Researcher: The target is K structural protein from Streptomyces, possibly just one domain of it: MSAPSAHPRHGRRFGVDIQPITSTETVTADRAWLMNLHGSGMNTTITLDVTKFTSGTHYVAASGPLMPYHRFKSGLPLGRLTASGLYAPYKADATDGSEVLAGLLATETTFNPTTTKVAAALLVHGQVKTAKLPVALTVPAAEDRTDSIVFTA

The starting binder is a nanobody, numbered sequentially along its chain: EVQLVESGGGLVQAGGSLRLSCAASGFTISKARTTWYRQAPGKEREWVAAINRKGIINYADSVKGRFTISRDNSKNTVYLQMNSLKPEDTAVYYCNVVTLLNRGDFEDYWGQGTQVTVSS

Backbone model:
């Protein structure tokens, strides 16, 4: 009685081997700004600094018991704050790290109104309609952004 | 190898001035954001002033009007001119440089710090 166990194991993979799980139906529901799904499943997990975002501009505020959570809009342009490593709205004239466009908020994200930090997904690759973004974006020069997102009007 | 060397600290009377330097080697300082931080004993590190790649400058409220950040690209150096110094400005001052890497990542570098002591 023998078991075939002579195969070498090469199971060392790191988290960059991500398969797309997003369907066309999911994209059209919440992400009109996203033109295609190629590479969209390769999102990076990040943490948002909620204190840097503004109700109305970046998120829809909670409204009563039937809508008890704030809701970030998908497609928000984001930059990474150097001091904290947290993410905030992209601001071209900042000096805190948010002046570099790191990516877009990949999905609509709900959070408790009392929360100051929120886990989220950062889209760093794809084709994007800038006119469909939830806030106006003047696309920065390549040296001020990731070059893995293609922006179109 | 990237190196940042702060200099220009020292002991000064209140109301006096000092000019700190952050000299970079191993990369081009004009292609990065440079930030001055300070840390007093027993306190958390405090952001002071920053200059980004485009030359946009911001200051902490506590130093506006007294401190001036500038960059000399020919010397690959960022300066912090500190005027009207107060005892509350006493700290170790650090420069921090951030460069963009691929895919929205970045790499940051810190100097060793330079001591500023303001006597009353």
């Amino acid at each position: 009685m023998s078991a075939p166990s002579a195969h070498p194991r090469h199971g060392r993979r790191f988290g960059v081997d991500i398969q797309p799980i997003t369907s066309t139906e999911t994209v059209t529901a919440d992400r009109a700004w996203l033109m295609n799904l190629h590479g969209s499943g390769m999102n990076t997990t990040i943490t948002l600094d909620v204190t840097k975002f503004t109700s109305g501009t970046h998120y829809v505020a909670a409204s009563g018991p039937l809508m008890p959570y704030h809701r970030f809009k998908s497609g928000l342009p984001l930059g990474r704050l150097t001091a904290s490593g947290l993410y905030a709205p992209y601001k071209a004239d900042a000096t805190d790290g948010s002046e570099v466009l790191a990516g877009l908020l990949a999905t609509e994200t709900t959070f408790n109104p009392t929360t100051t930090k929120v886990a989220a997904a950062l889209l760093v690759h794809g084709q994007v309609k800038t006119a469909k973004l939830p806030v106006a974006l003047t696309v920065p020069a390549a040296e001020d952004r990731t070059d893995s997102i293609v922006f179109t009007a | 190898e990237v190196q940042l060397v702060e200099s220009g600290g020292g002991l000064v009377q209140a109301g006096g001035s000092l000019r700190l330097s952050c000299a970079a080697s191993g990369f081009t300082i004009s292609k990065a954001r440079t930030t001055w931080y300070r840390q007093a004993p027993g306190k958390e590190r405090e952001w002071v002033a920053a200059i980004n790649r485009k030359g946009i400058i911001n200051y902490a409220d506590s130093v506006k009007g007294r401190f001036t950040i500038s960059r000399d690209n020919s010397k690959n150096t960022v300066y912090l001119q500190m005027n009207s110094l107060k005892p509350e400005d006493t700290a170790v001052y650090y420069c921090n440089v951030v460069t963009l890497l691929n895919r929205g990542d970045f790499e940051d570098y810190w100097g060793q710090g330079t001591q500023v002591t303001v006597s009353s």

Where does it sit?

Modeller: On target loops that include Thr82, the stretch from Ala92 to Val100, and Glu143 to Thr146, a surface rich in acidic side chains. The structures and every gain or loss in binding are computed predictions, unconfirmed by measurement.

Researcher: The first round tries R53P, in CDR2. What happens?

Modeller: It is predicted to diminish binding. Arg53 packs against target Glu143 and forms a salt bridge with Asp144. Proline has no charge and constrains the backbone, either of which could matter. The variant has no reliable pose.

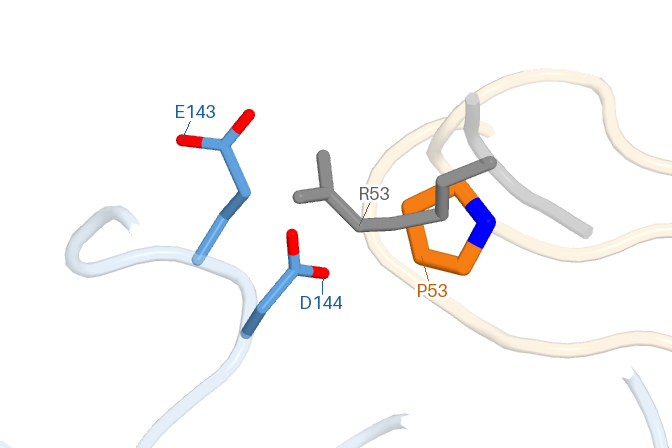
R53P beside target Glu143 and Asp144, with the old side chain gray, the new one orange and target residues blue. Each close-up shows one of several predicted models, with close polar atoms joined by dashes; the description keeps to bonds found in a majority of the models.

Researcher: What about A50Y+N96Q, in CDR2 and CDR3?

Modeller: Predicted affinity falls, and the placement becomes uncertain. Ala50 rests against target Thr95, where tyrosine may be too bulky, while Asn96 only grazes target Thr82. Either edit could be responsible.

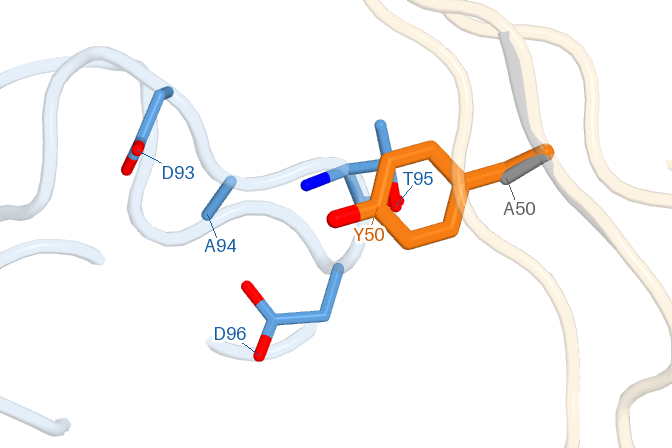
A50Y laid onto the earlier pose, near target Asp93 to Asp96.

Researcher: And N52S, in CDR2?

Modeller: That is expected to hurt. Asn52 hydrogen-bonds to the backbone of target Ala94 and packs against Thr95 and Glu99. Serine may be too short to do the same, though no dependable pose shows this.

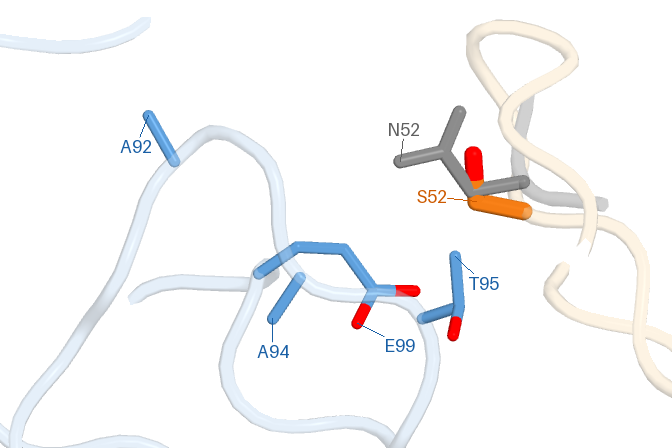
N52S near target Ala94, Thr95 and Glu99.

Researcher: How does R33S fare, in CDR1?

Modeller: It is a poorer predicted binder, with no settled pose. Arg33 hydrogen-bonds to target Thr82 and the Thr95 backbone, and makes a salt bridge with Glu99. Serine lacks both the reach and the charge.

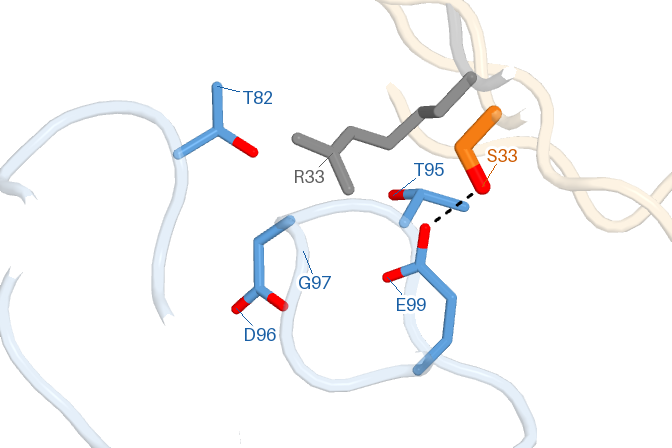
R33S near target Thr82, Thr95 and Glu99.

Researcher: What does L100M+F106L do in CDR3?

Modeller: Predicted affinity rises sharply, making this the best design so far. Leu100 lies against target Val100 and Arg145, whereas Met100 lies against Glu143. Phe106 packs on target Arg80, while Leu106 just brushes Thr146. Binder Asn52 also loses its contact with Glu99. Flexible methionine and smaller leucine may let the loop settle better, but the contacts don't explain so large a gain, and neither edit can be credited alone.

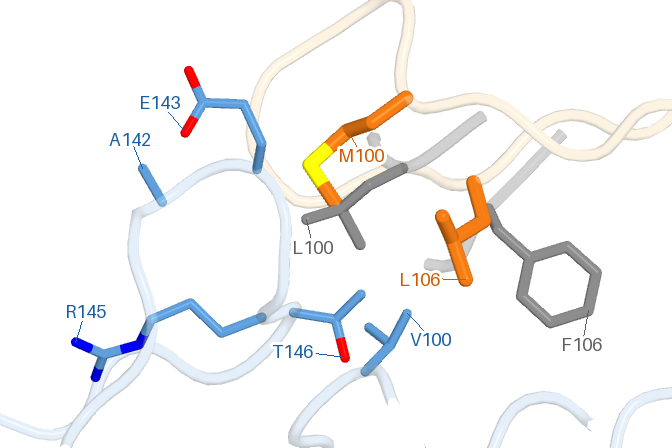
L100M+F106L, with the old binder laid onto the new pose, near target Val100, Glu143, Arg145 and Thr146.

Researcher: From there, A50S+L106I?

Modeller: A much poorer predicted binder, which cannot be placed with confidence. Serine adds a polar group where Ala50 meets target Thr95, and isoleucine moves the branch nearer the backbone where Leu106 skims target Thr146. Their effects can't be separated.

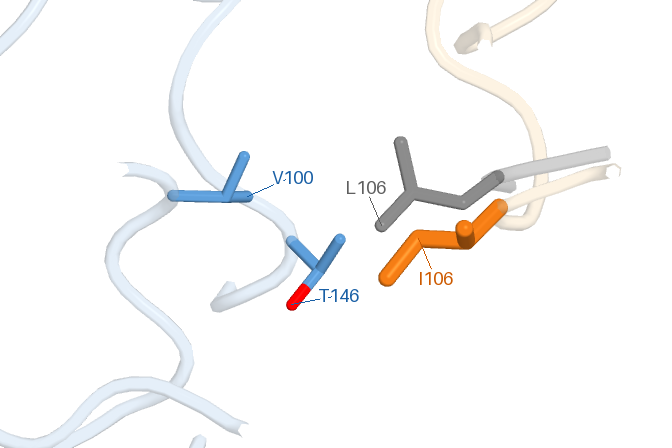
L106I laid onto the earlier pose, near target Val100 and Thr146.

Researcher: What about R33V+N58Y, in CDR1 and CDR2?

Modeller: The pair is expected to hurt badly, and its pose is unresolved. Valine cannot supply Arg33's hydrogen bonds or its salt bridge to target Glu99. Tyrosine puts a large ring where Asn58 hydrogen-bonds to target Thr95.

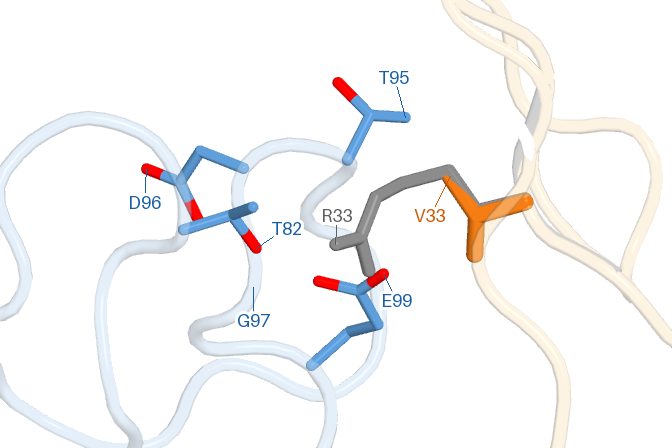
R33V laid onto the earlier pose, near target Thr82, Thr95 and Glu99.

Researcher: And R33S+R53Y?

Modeller: Predicted affinity falls steeply, with no trustworthy pose. The edits remove the positive charges that pair with target Glu99 and Asp144. R33S is already unfavorable alone in the starting design, so this says little about tyrosine.

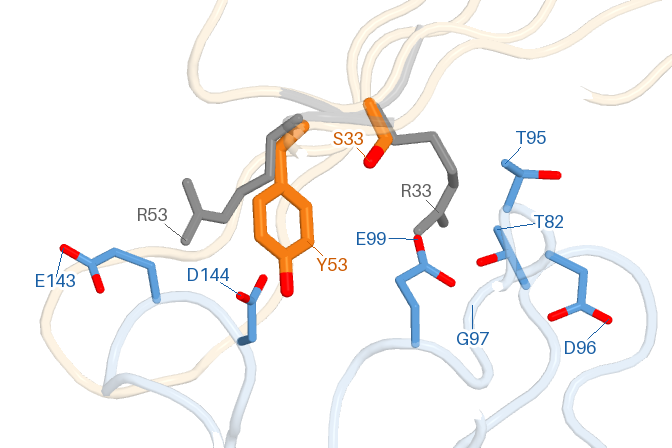
R33S+R53Y laid onto the earlier pose, near target Glu99, Glu143 and Asp144.

Researcher: How about I56Y+N58K, both in CDR2?

Modeller: Predicted binding is about unchanged, so the pair is not kept. Tyr56 packs against target Asp93 as isoleucine does. Lys58 still touches target Thr95 but lacks asparagine's hydrogen bond, while binder Asn52 regains contact with Glu99. Gains and losses may be cancelling.

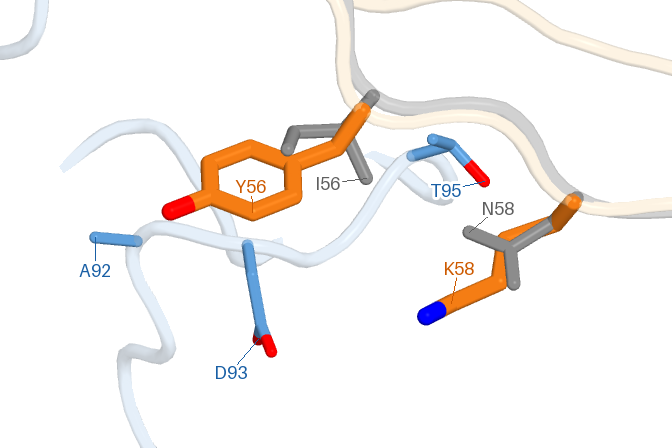
I56Y+N58K near target Ala92, Asp93 and Thr95.

Researcher: What comes of R53H+I57T, in the same loop?

Modeller: It is predicted to diminish binding greatly, leaving the pose in doubt. Histidine is short and mostly neutral, an unlikely substitute in Arg53's salt bridge to target Asp144. Ile57 hardly meets target Thr95, but its replacement could still contribute.

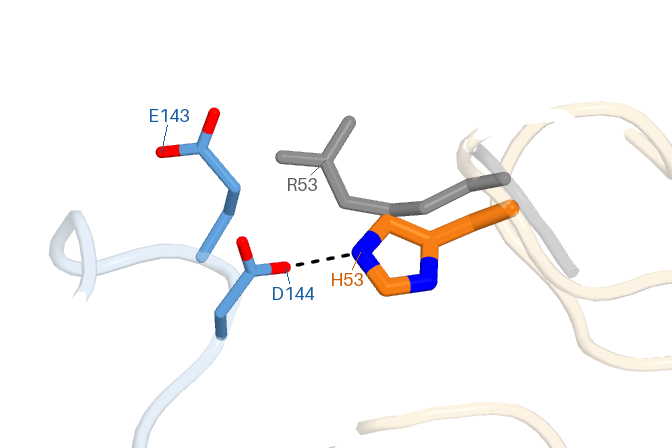
R53H near target Glu143 and Asp144.

Researcher: And L106Y, in CDR3?

Modeller: It is expected to hurt. Tyrosine packs against target Val100 and Thr146, where leucine makes only glancing contact with Thr146. The contacts don't account for the decline, and they show that touching more of the target need not help.

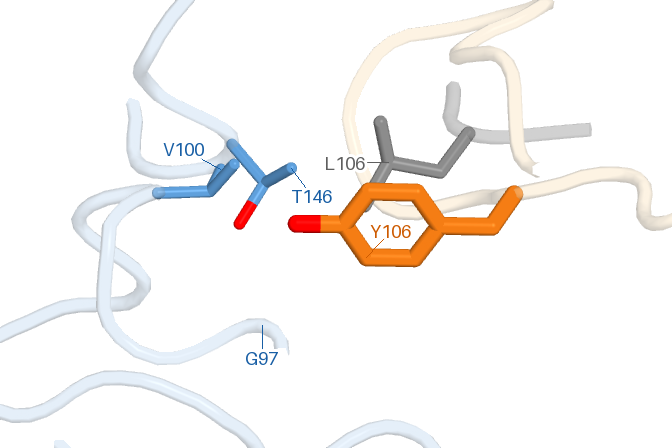
L106Y near target Val100 and Thr146.

Researcher: What about R33H+I57T?

Modeller: This is a far poorer predicted binder, without a credible pose. Histidine probably cannot span target Thr82, Thr95 and Glu99 as Arg33 does. Both histidine variants also carry I57T, beside target Thr95, so the blame stays unassigned.

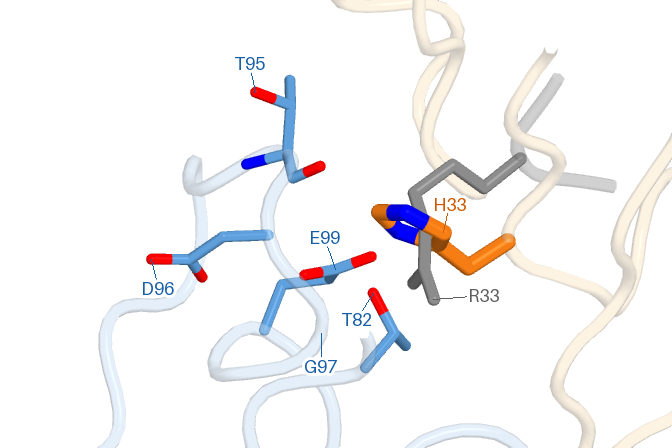
R33H near target Thr82, Thr95 and Glu99.

Researcher: How does N52M do?

Modeller: Predicted affinity falls a long way, and no clear pose emerges. Methionine's side chain cannot donate a hydrogen bond to the backbone of target Ala94. Since serine is also unfavorable, the position seems to need both asparagine's size and its amide.

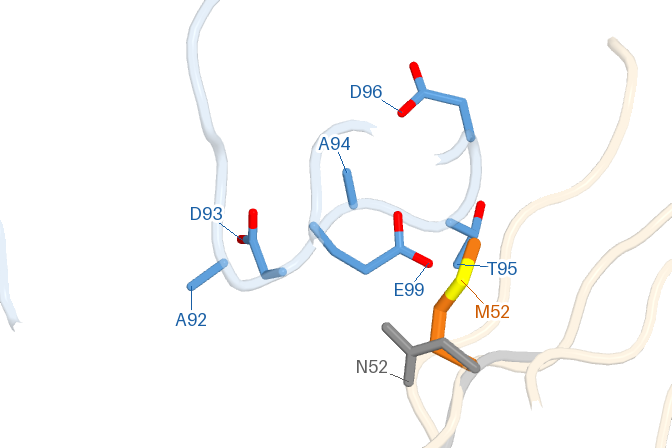
N52M laid onto the earlier pose, near target Ala94, Thr95 and Glu99.

Researcher: And I56Y on its own?

Modeller: It is predicted to boost binding and joins the best design so far. The ring covers target Ala92 as well as Asp93, probably by offering a broader face than isoleucine. Binder Asn52 gains a hydrogen bond to the Ala92 backbone and contact with Glu99. This suggests that N58K offsets the benefit in the earlier pair.

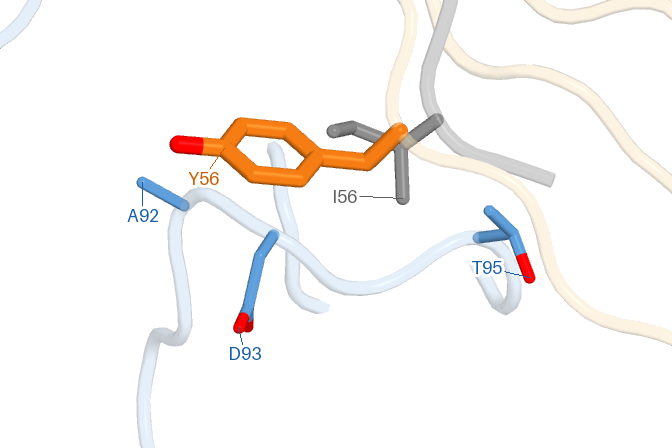
I56Y near target Ala92, Asp93 and Thr95.

Researcher: What about K54R+D108E, in CDR2 and CDR3?

Modeller: The pair is expected to help, and both edits are carried forward. Arg54 keeps lysine's salt bridge to target Asp144, adds hydrogen bonds to Tyr90 and the Glu99 backbone, and packs against Ala92 and Asp144. Its branched, charged tip can serve several partners at once. Glu108 just reaches target Thr82, where Asp108 has no steady contact, and binder Asn58 gains a hydrogen bond to the Asp93 backbone. Arginine looks the likelier cause, but neither edit is tried alone.

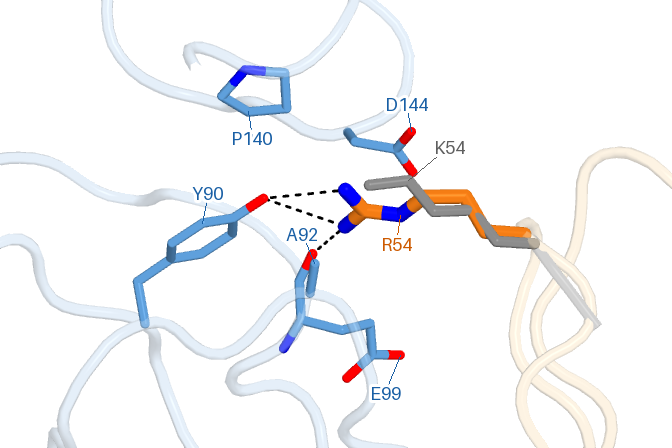
K54R near target Tyr90, Ala92, Glu99 and Asp144.

Researcher: What does M100R do in CDR3?

Modeller: Predicted affinity holds about level, so methionine stays. Packing against target Glu143 gives way to a hydrogen bond with the Arg145 backbone, and binder Leu106 picks up target Val100. It looks like an even trade, with no salt bridge for the added charge.

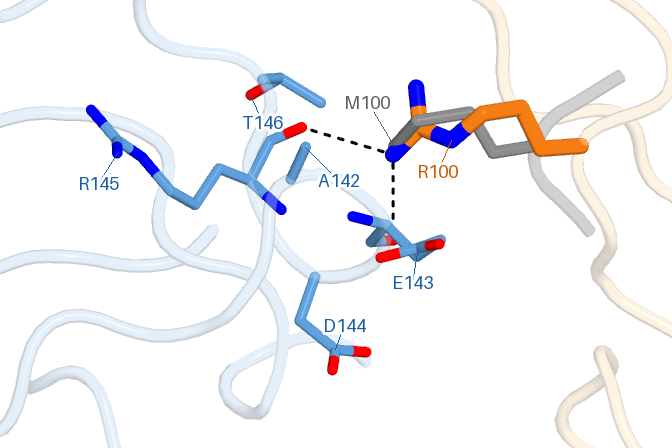
M100R near target Glu143, Arg145 and Thr146.

Researcher: And R53K?

Modeller: It is predicted to diminish binding and is dropped. Lysine keeps the salt bridge to target Asp144, but swaps arginine's packing on Glu143 for a hydrogen bond to that residue's backbone. Binder Tyr56 also loses contact with target Ala92. Charge alone seems insufficient here.

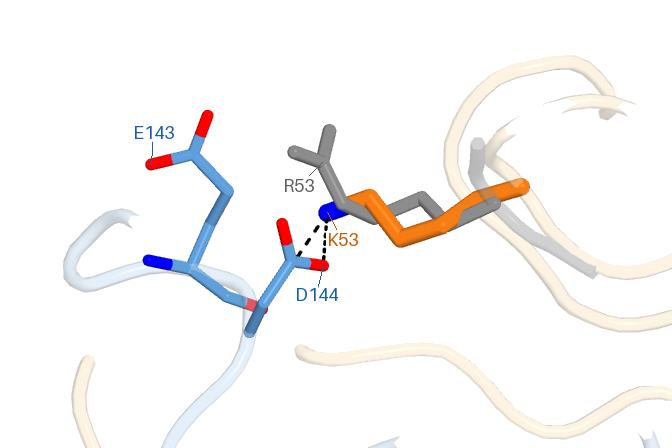
R53K near target Glu143 and Asp144.

Researcher: Which design is best overall?

Modeller: The one carrying K54R+I56Y+L100M+F106L+D108E, a far better predicted binder than the start, with a confidently modelled interface: EVQLVESGGGLVQAGGSLRLSCAASGFTISKARTTWYRQAPGKEREWVAAINRRGYINYADSVKGRFTISRDNSKNTVYLQMNSLKPEDTAVYYCNVVTMLNRGDLEEYWGQGTQVTVSS

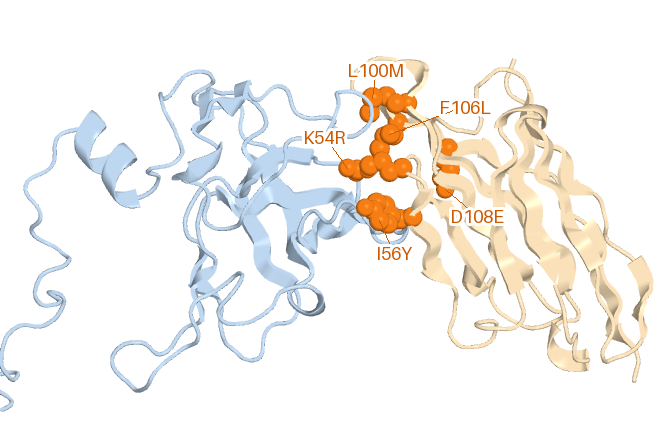
The final complex, with the target pale blue, the binder pale orange and side chains that differ from the start as orange spheres.

Researcher: So what does this target want from a binder?

Modeller: The predictions favor long, positively charged side chains facing its acidic loops: binder Arg33 for target Glu99, and Arg53 and Arg54 for Asp144. Around target Ala92 to Thr95, they favor hydrogen-bonding asparagines at binder positions 52 and 58, a broad tyrosine ring at 56 and, more tentatively, a small alanine at 50. In CDR3 they favor Met100 together with Leu106, although arginine does about as well at 100. They argue against replacing Arg33 or Asn52, changing Arg53 even to lysine, or putting tyrosine at 106.